Substitutions in a minibinder for phosphoenolpyruvate guanylyltransferase

A helical phenylalanine, approached by side chains from two binder helices, marked this site on phosphoenolpyruvate guanylyltransferase from a Chloroflexia bacterium. All structures and binding changes here were computed predictions, not experimental observations.

The target sequence: MSERIVAVVPIRSLHQGKSRLASVLEPGARLALLRFAAGRVIAAACDSGVVETILVVSPDPATLDWAAALGPRVVPLAQPESAPGLNGAIDAGRGWALAAQVTAMLSLFADLPFLAPDDIQTIASRVESVVLGADRRANGTNALLLRLDDPGTRFRFSFGEGSLGKHLTEARRLKLDVAVHHAPGIGFDLDTPEDWADFLTLSSARALAQKSNLAACGAVVG

The starting minibinder, 66 residues long: MKLYTEKELKKMTLAELFRLDQKVYQEVQKYKPNLKDPESKKKYEMFSKQDAKVYKTIEKKVDERQ

Folding the sequences together gives this model.
Amino acid sequence: MSERIVAVVPIRSLHQGKSRLASVLEPGARLALLRFAAGRVIAAACDSGVVETILVVSPDPATLDWAAALGPRVVPLAQPESAPGLNGAIDAGRGWALAAQVTAMLSLFADLPFLAPDDIQTIASRVESVVLGADRRANGTNALLLRLDDPGTRFRFSFGEGSLGKHLTEARRLKLDVAVHHAPGIGFDLDTPEDWADFLTLSSARALAQKSNLAACGAVVG
Amino acid sequence: MKLYTEKELKKMTLAELFRLDQKVYQEVQKYKPNLKDPESKKKYEMFSKQDAKVYKTIEKKVDERQ
């Protein structure tokens, strides 16, 4: 069965944020880190071969201008004032996906610096109507694959504190098949000073593991 | 602003590279609105090339041991 998937990447702003990193990174370095992580997430979606469009949803015109320059498959979407916040951005992305008549949407946070094309291929290969990509503490949701058939079109997004449990409850309310998916590239979001320290350490370990896996891999399915 | 070689960039830490990337990015944004002016276009292209090198160096460090 041929699926059509749109990735939905909410970005509030690339010009402010990550204030919890102020104790370990000066302001300029924080902005560059935000752009780097967002660029990695968007590139992973592009390179996965399973996502036809990457929708960057933002209320910030400068962030939309940045996204528009990244390539032909990256589509900026201005977040409506009527749909505020993170969940509003994801809802706006669903509206776009439904109008485009795609079969599924994949929400991806922009602060996943280790996200790889294989992570997206693996989550997209799941058969469940809802696949929840857990953060490494199994508290939040860093990625969410949603099949856009009824009742999936009525799924209520609850991104924020405790969102993994809230999304599980919502899937059960709608009687949708749901799976929780764990992967290091999905689980690691970069928010706190501890995350920064782990980022520096895990970069070295991940690079060694990735070289080993690439040596064993064949062609990627387009 | 100084332009760095790949060899010089490889010697920088990730924190230094992120700081440098922001400075280079600001230079790109400074000249971007004035591309009809030949001097501004030349500067834009020069700093865009530097930004790409810095970004590539960051990617390599993230994906490899130092």

That phenylalanine was target F36, on a helix that also carried R35 and R40. The binder met this surface with its second and third helices. Every substitution was made in the binder, and each mutant was built from and compared with the best design so far.

1. E64G removed a loop glutamate that grazed target S204 and A207. Predicted affinity increased greatly, and the substitution was kept. Glycine itself made little contact, but binder F18 now reached target F199, and binder V62 gained a backbone hydrogen bond to target R206. A more flexible loop probably let its neighbors settle closer.

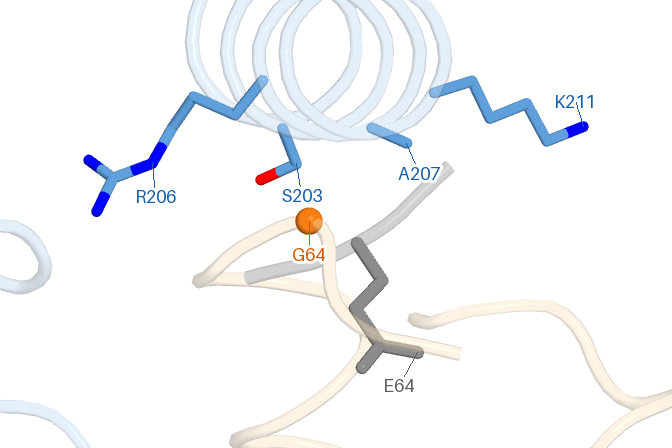
E64G near target S203, R206 and A207, with the old residue gray, the new one orange and the target blue. Dashes in these pictures mark polar contacts in a single prediction; only those that persist from model to model count as bonds in the text.

2. Y55F and D63Y changed a third-helix tyrosine lying against target F36 and an aspartate paired with target R40 and R206. The calculation strongly disfavored this mutant. Binder Y63 hydrogen-bonded to target R40 and the P113 backbone, but the salt bridges vanished, as did binder V62's hydrogen bond. Lost charge pairing may have contributed, alongside the change at 55.

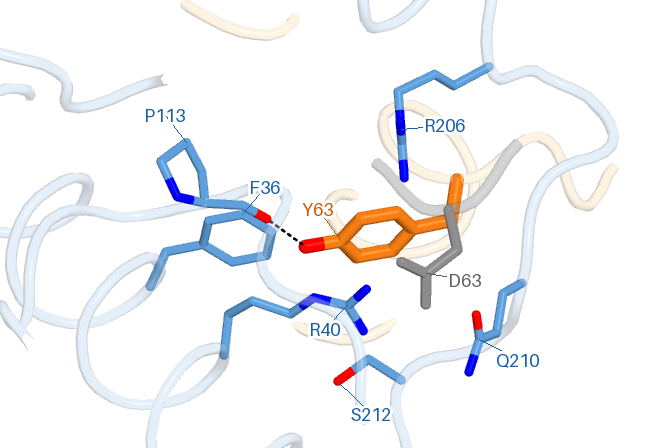
D63Y beside target F36, R40, P113 and R206.

3. R19Y replaced a second-helix arginine that formed a salt bridge with target E26. Predicted affinity stayed about level, and arginine remained. Tyrosine still rested on E26, suggesting that the charge pair added little.

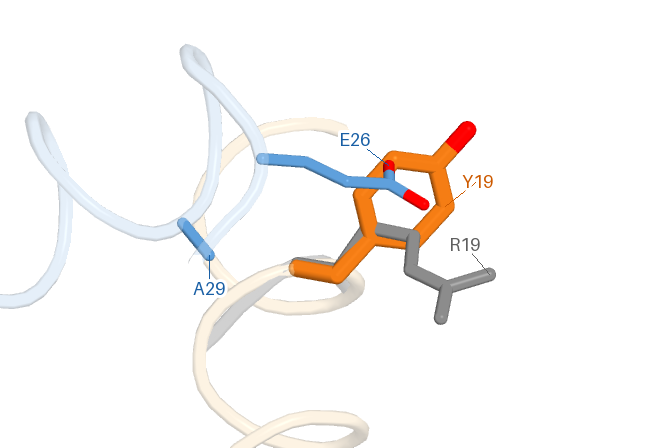
R19Y beside target E26 and A29.

4. R19E reversed that arginine's charge, while Q22L replaced a second-helix glutamine that touched target G28 and L31 and hydrogen-bonded to R35. Together they were predicted to weaken binding greatly. The binder could not be placed reliably. Repulsion from target E26 and leucine's inability to make the hydrogen bond were both plausible causes.

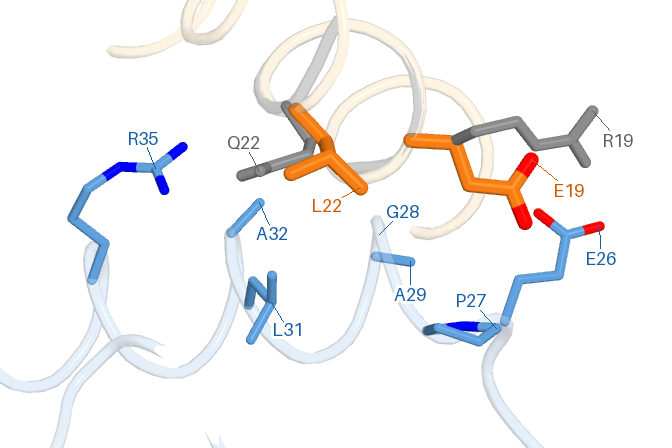
R19E and Q22L overlaid on the earlier pose, near target E26, G28, L31 and R35.

5. F18Y added a hydroxyl to a second-helix ring nestled among target A29, A32, L33, F36, W196 and F199. This was expected to hurt badly. The ring kept the same neighbors, so contacts alone offered no explanation. Perhaps the hydroxyl gave up water without finding a partner in this hydrophobic pocket.

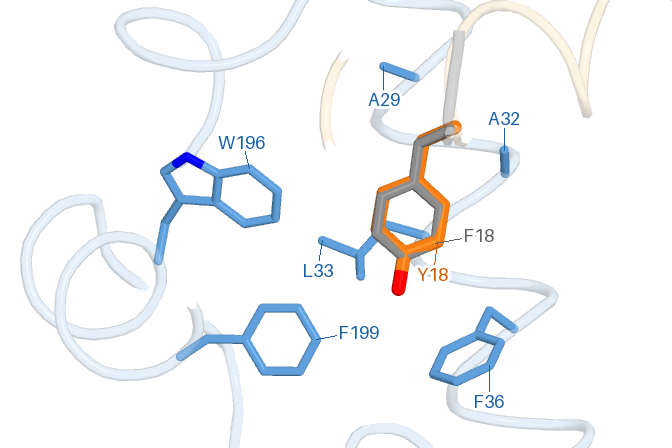
F18Y among target A29, A32, L33, F36, W196 and F199.

6. Y55R replaced the tyrosine against target F36, and G64E restored glutamate where glycine skimmed the target around R206. Predicted affinity decreased sharply, and no dependable binding mode emerged. The reversal presumably surrendered the earlier gain, and arginine may have been unwelcome near target R35 and R40.

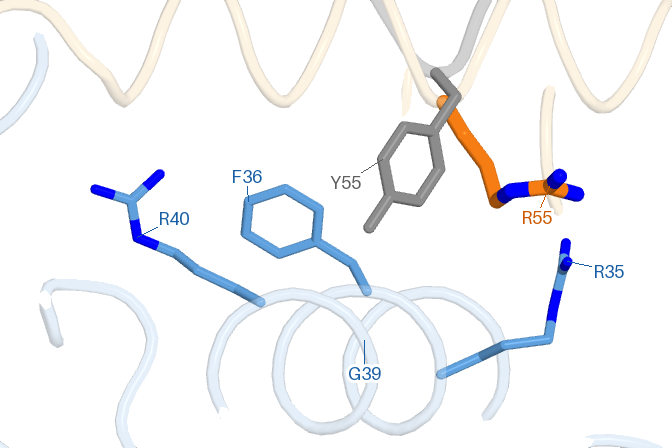
Y55R near target R35, F36 and R40.

7. F18V shrank the side chain in the hydrophobic pocket, and R19W replaced the partner of target E26. The pair was predicted to destabilize the complex severely, and the binder's position became uncertain. Since position 19 had tolerated tyrosine, an underfilled pocket seemed the likelier cause, though valine was never tested alone.

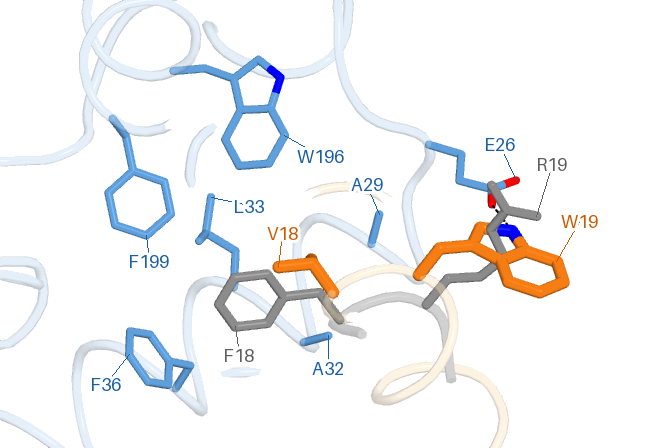
F18V and R19W with target E26, L33, F36 and W196.

8. R19M exchanged the arginine paired with target E26 for a flexible, uncharged chain. The calculation was essentially indifferent, so the substitution was not adopted. Methionine lay along target E26, G28 and A29, again suggesting that the salt bridge was dispensable.

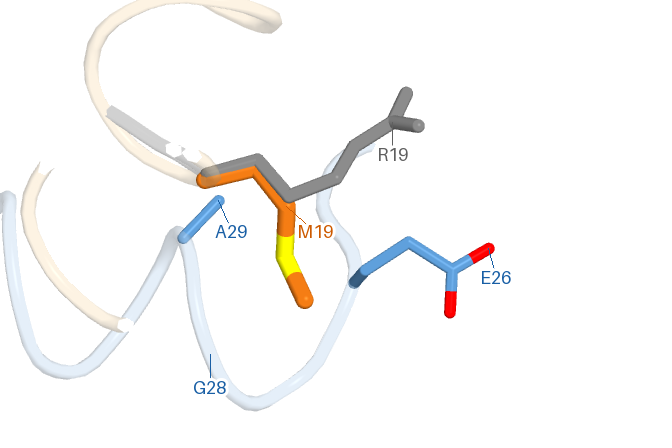
R19M alongside target E26, G28 and A29.

9. F18H and R19H put histidines in place of the pocket phenylalanine and the arginine facing target E26. A large decrease in predicted affinity followed, with no trustworthy arrangement of the complex. A smaller, more polar ring probably suited the pocket poorly, although the two effects were not separated.

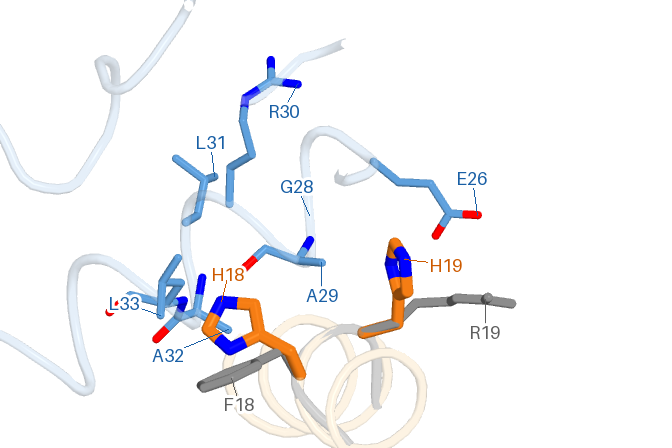
F18H and R19H overlaid on the earlier pose, near target E26, A29, A32 and L33.

10. Y55F, now alone, removed the hydroxyl from the tyrosine against target F36. It was predicted to weaken binding, though less than when paired with D63Y. The new ring touched target R35 and F36, but binder E59 lost its contact with F36. The third helix may have shifted unfavorably, but the cause remained unclear.

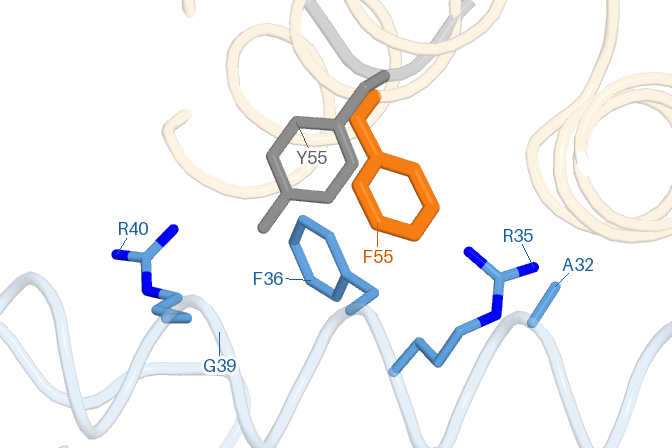
Y55F near target A32, R35, F36 and R40.

11. Y25D placed an aspartate where a second-helix tyrosine leaned on target R35. This mutant was heavily disfavored by the calculation. Despite its complementary charge, aspartate scarcely reached R35, and binder Q22 lost its hydrogen bond there. The broad ring had probably held the arginine in position.

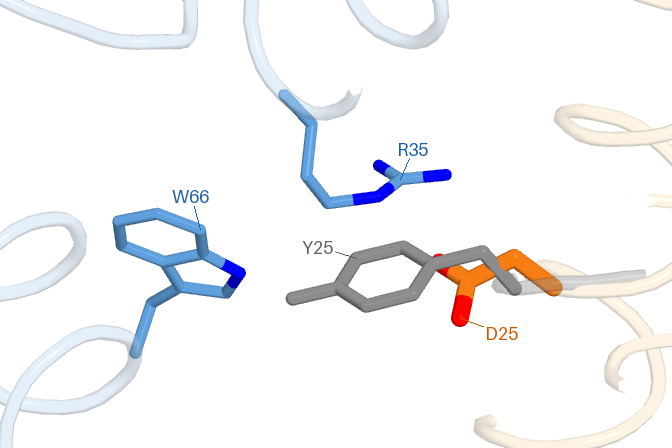
Y25D with target R35 and W66.

12. Q22Y replaced the glutamine bonded to target R35, while G64E again replaced the lightly contacting loop glycine. The combination was expected to hurt greatly, and its interface could not be modelled with confidence. Tyrosine may have crowded target G28 and L31, but losing glycine could have been enough.

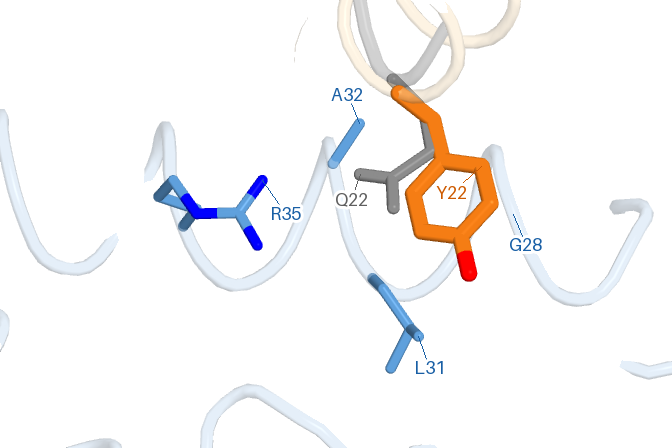
Q22Y beside target G28, L31, A32 and R35.

13. L14F enlarged a second-helix leucine touching target F199 and L200, and Y55L trimmed the tyrosine on target F36. This mutant was predicted to strengthen binding, and both substitutions were carried forward. Binder F14 spread across target W196, F199, L200 and S203, whereas L55 only brushed F36. Binder F18 and E59 lost contact with target F199 and F36, respectively. The new aromatic packing plausibly outweighed those losses, but neither substitution was tried alone.

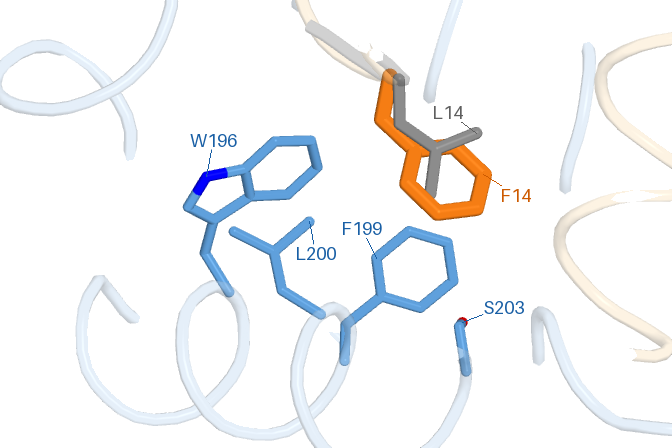
L14F among target W196, F199, L200 and S203.

14. Q22N removed one methylene from the glutamine touching target G28, L31 and R35. Predicted affinity decreased steeply, and no convincing placement was found. Because the amide remained, reach seemed to matter: asparagine was probably too short to preserve both the packing and the hydrogen bond.

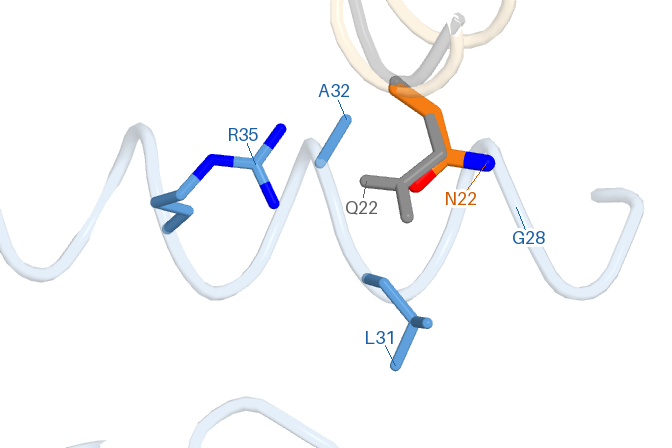
Q22N overlaid on the earlier pose, beside target G28, L31, A32 and R35.

15. D51H changed a third-helix aspartate that had no persistent contact with the target. It was predicted to destabilize the complex greatly, leaving the docking unresolved. Contacts did not explain this. The aspartate may have supported the binder's fold or complemented the target's arginines from a distance.

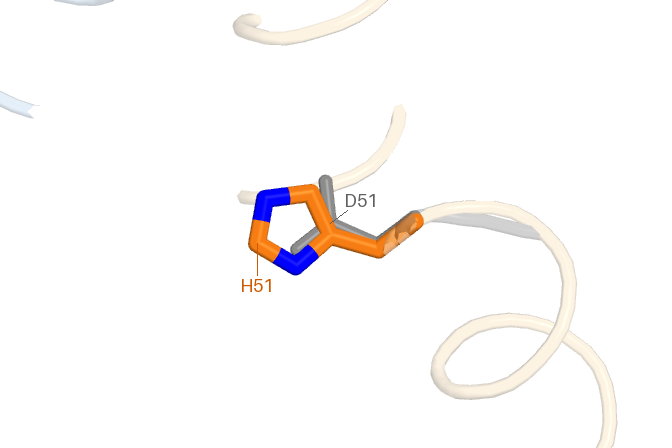
D51H overlaid on the earlier pose, with no target residue close enough to draw.

The best design overall was mutant 13, which carried L14F, Y55L and E64G. It had a confidently modelled interface and was strongly favored over the start by the calculation.

Its sequence: MKLYTEKELKKMTFAELFRLDQKVYQEVQKYKPNLKDPESKKKYEMFSKQDAKVLKTIEKKVDGRQ

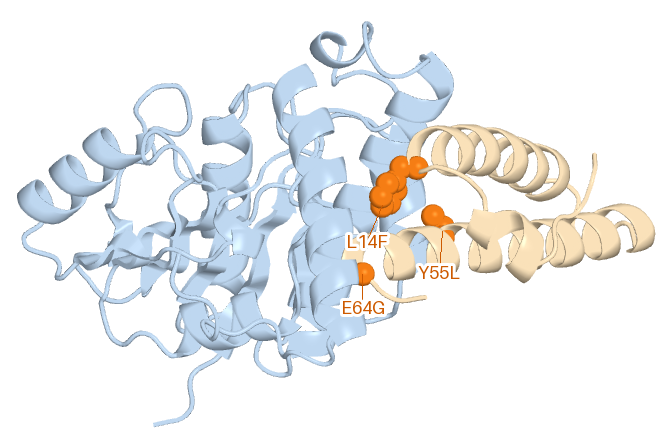
The final complex, with the target pale blue, the binder pale orange, and L14F, Y55L and E64G marked by orange spheres.

The predictions favored a hydrophobic center flanked by partners for the target's arginines. At the center, binder F18 filled the pocket beside target L33, F36 and W196, while binder I58 and V62 covered F36. Binder F14, introduced together with L55, extended the packing around target W196 and L200. On one flank, target R35 was met by binder D21's negative charge, Q22's long amide and Y25's ring. On the other, binder D63 paired with target R40 and R206, and glycine was preferred to glutamate at 64. Position 19 accepted arginine, tyrosine or methionine.

The calculations argued against polar or smaller side chains at binder position 18, shortening or otherwise replacing Q22, trading Y25 for a short acid, and giving up the aspartates at 51 and 63. The cautions about size at 18 and charge at 63 rested only on paired substitutions.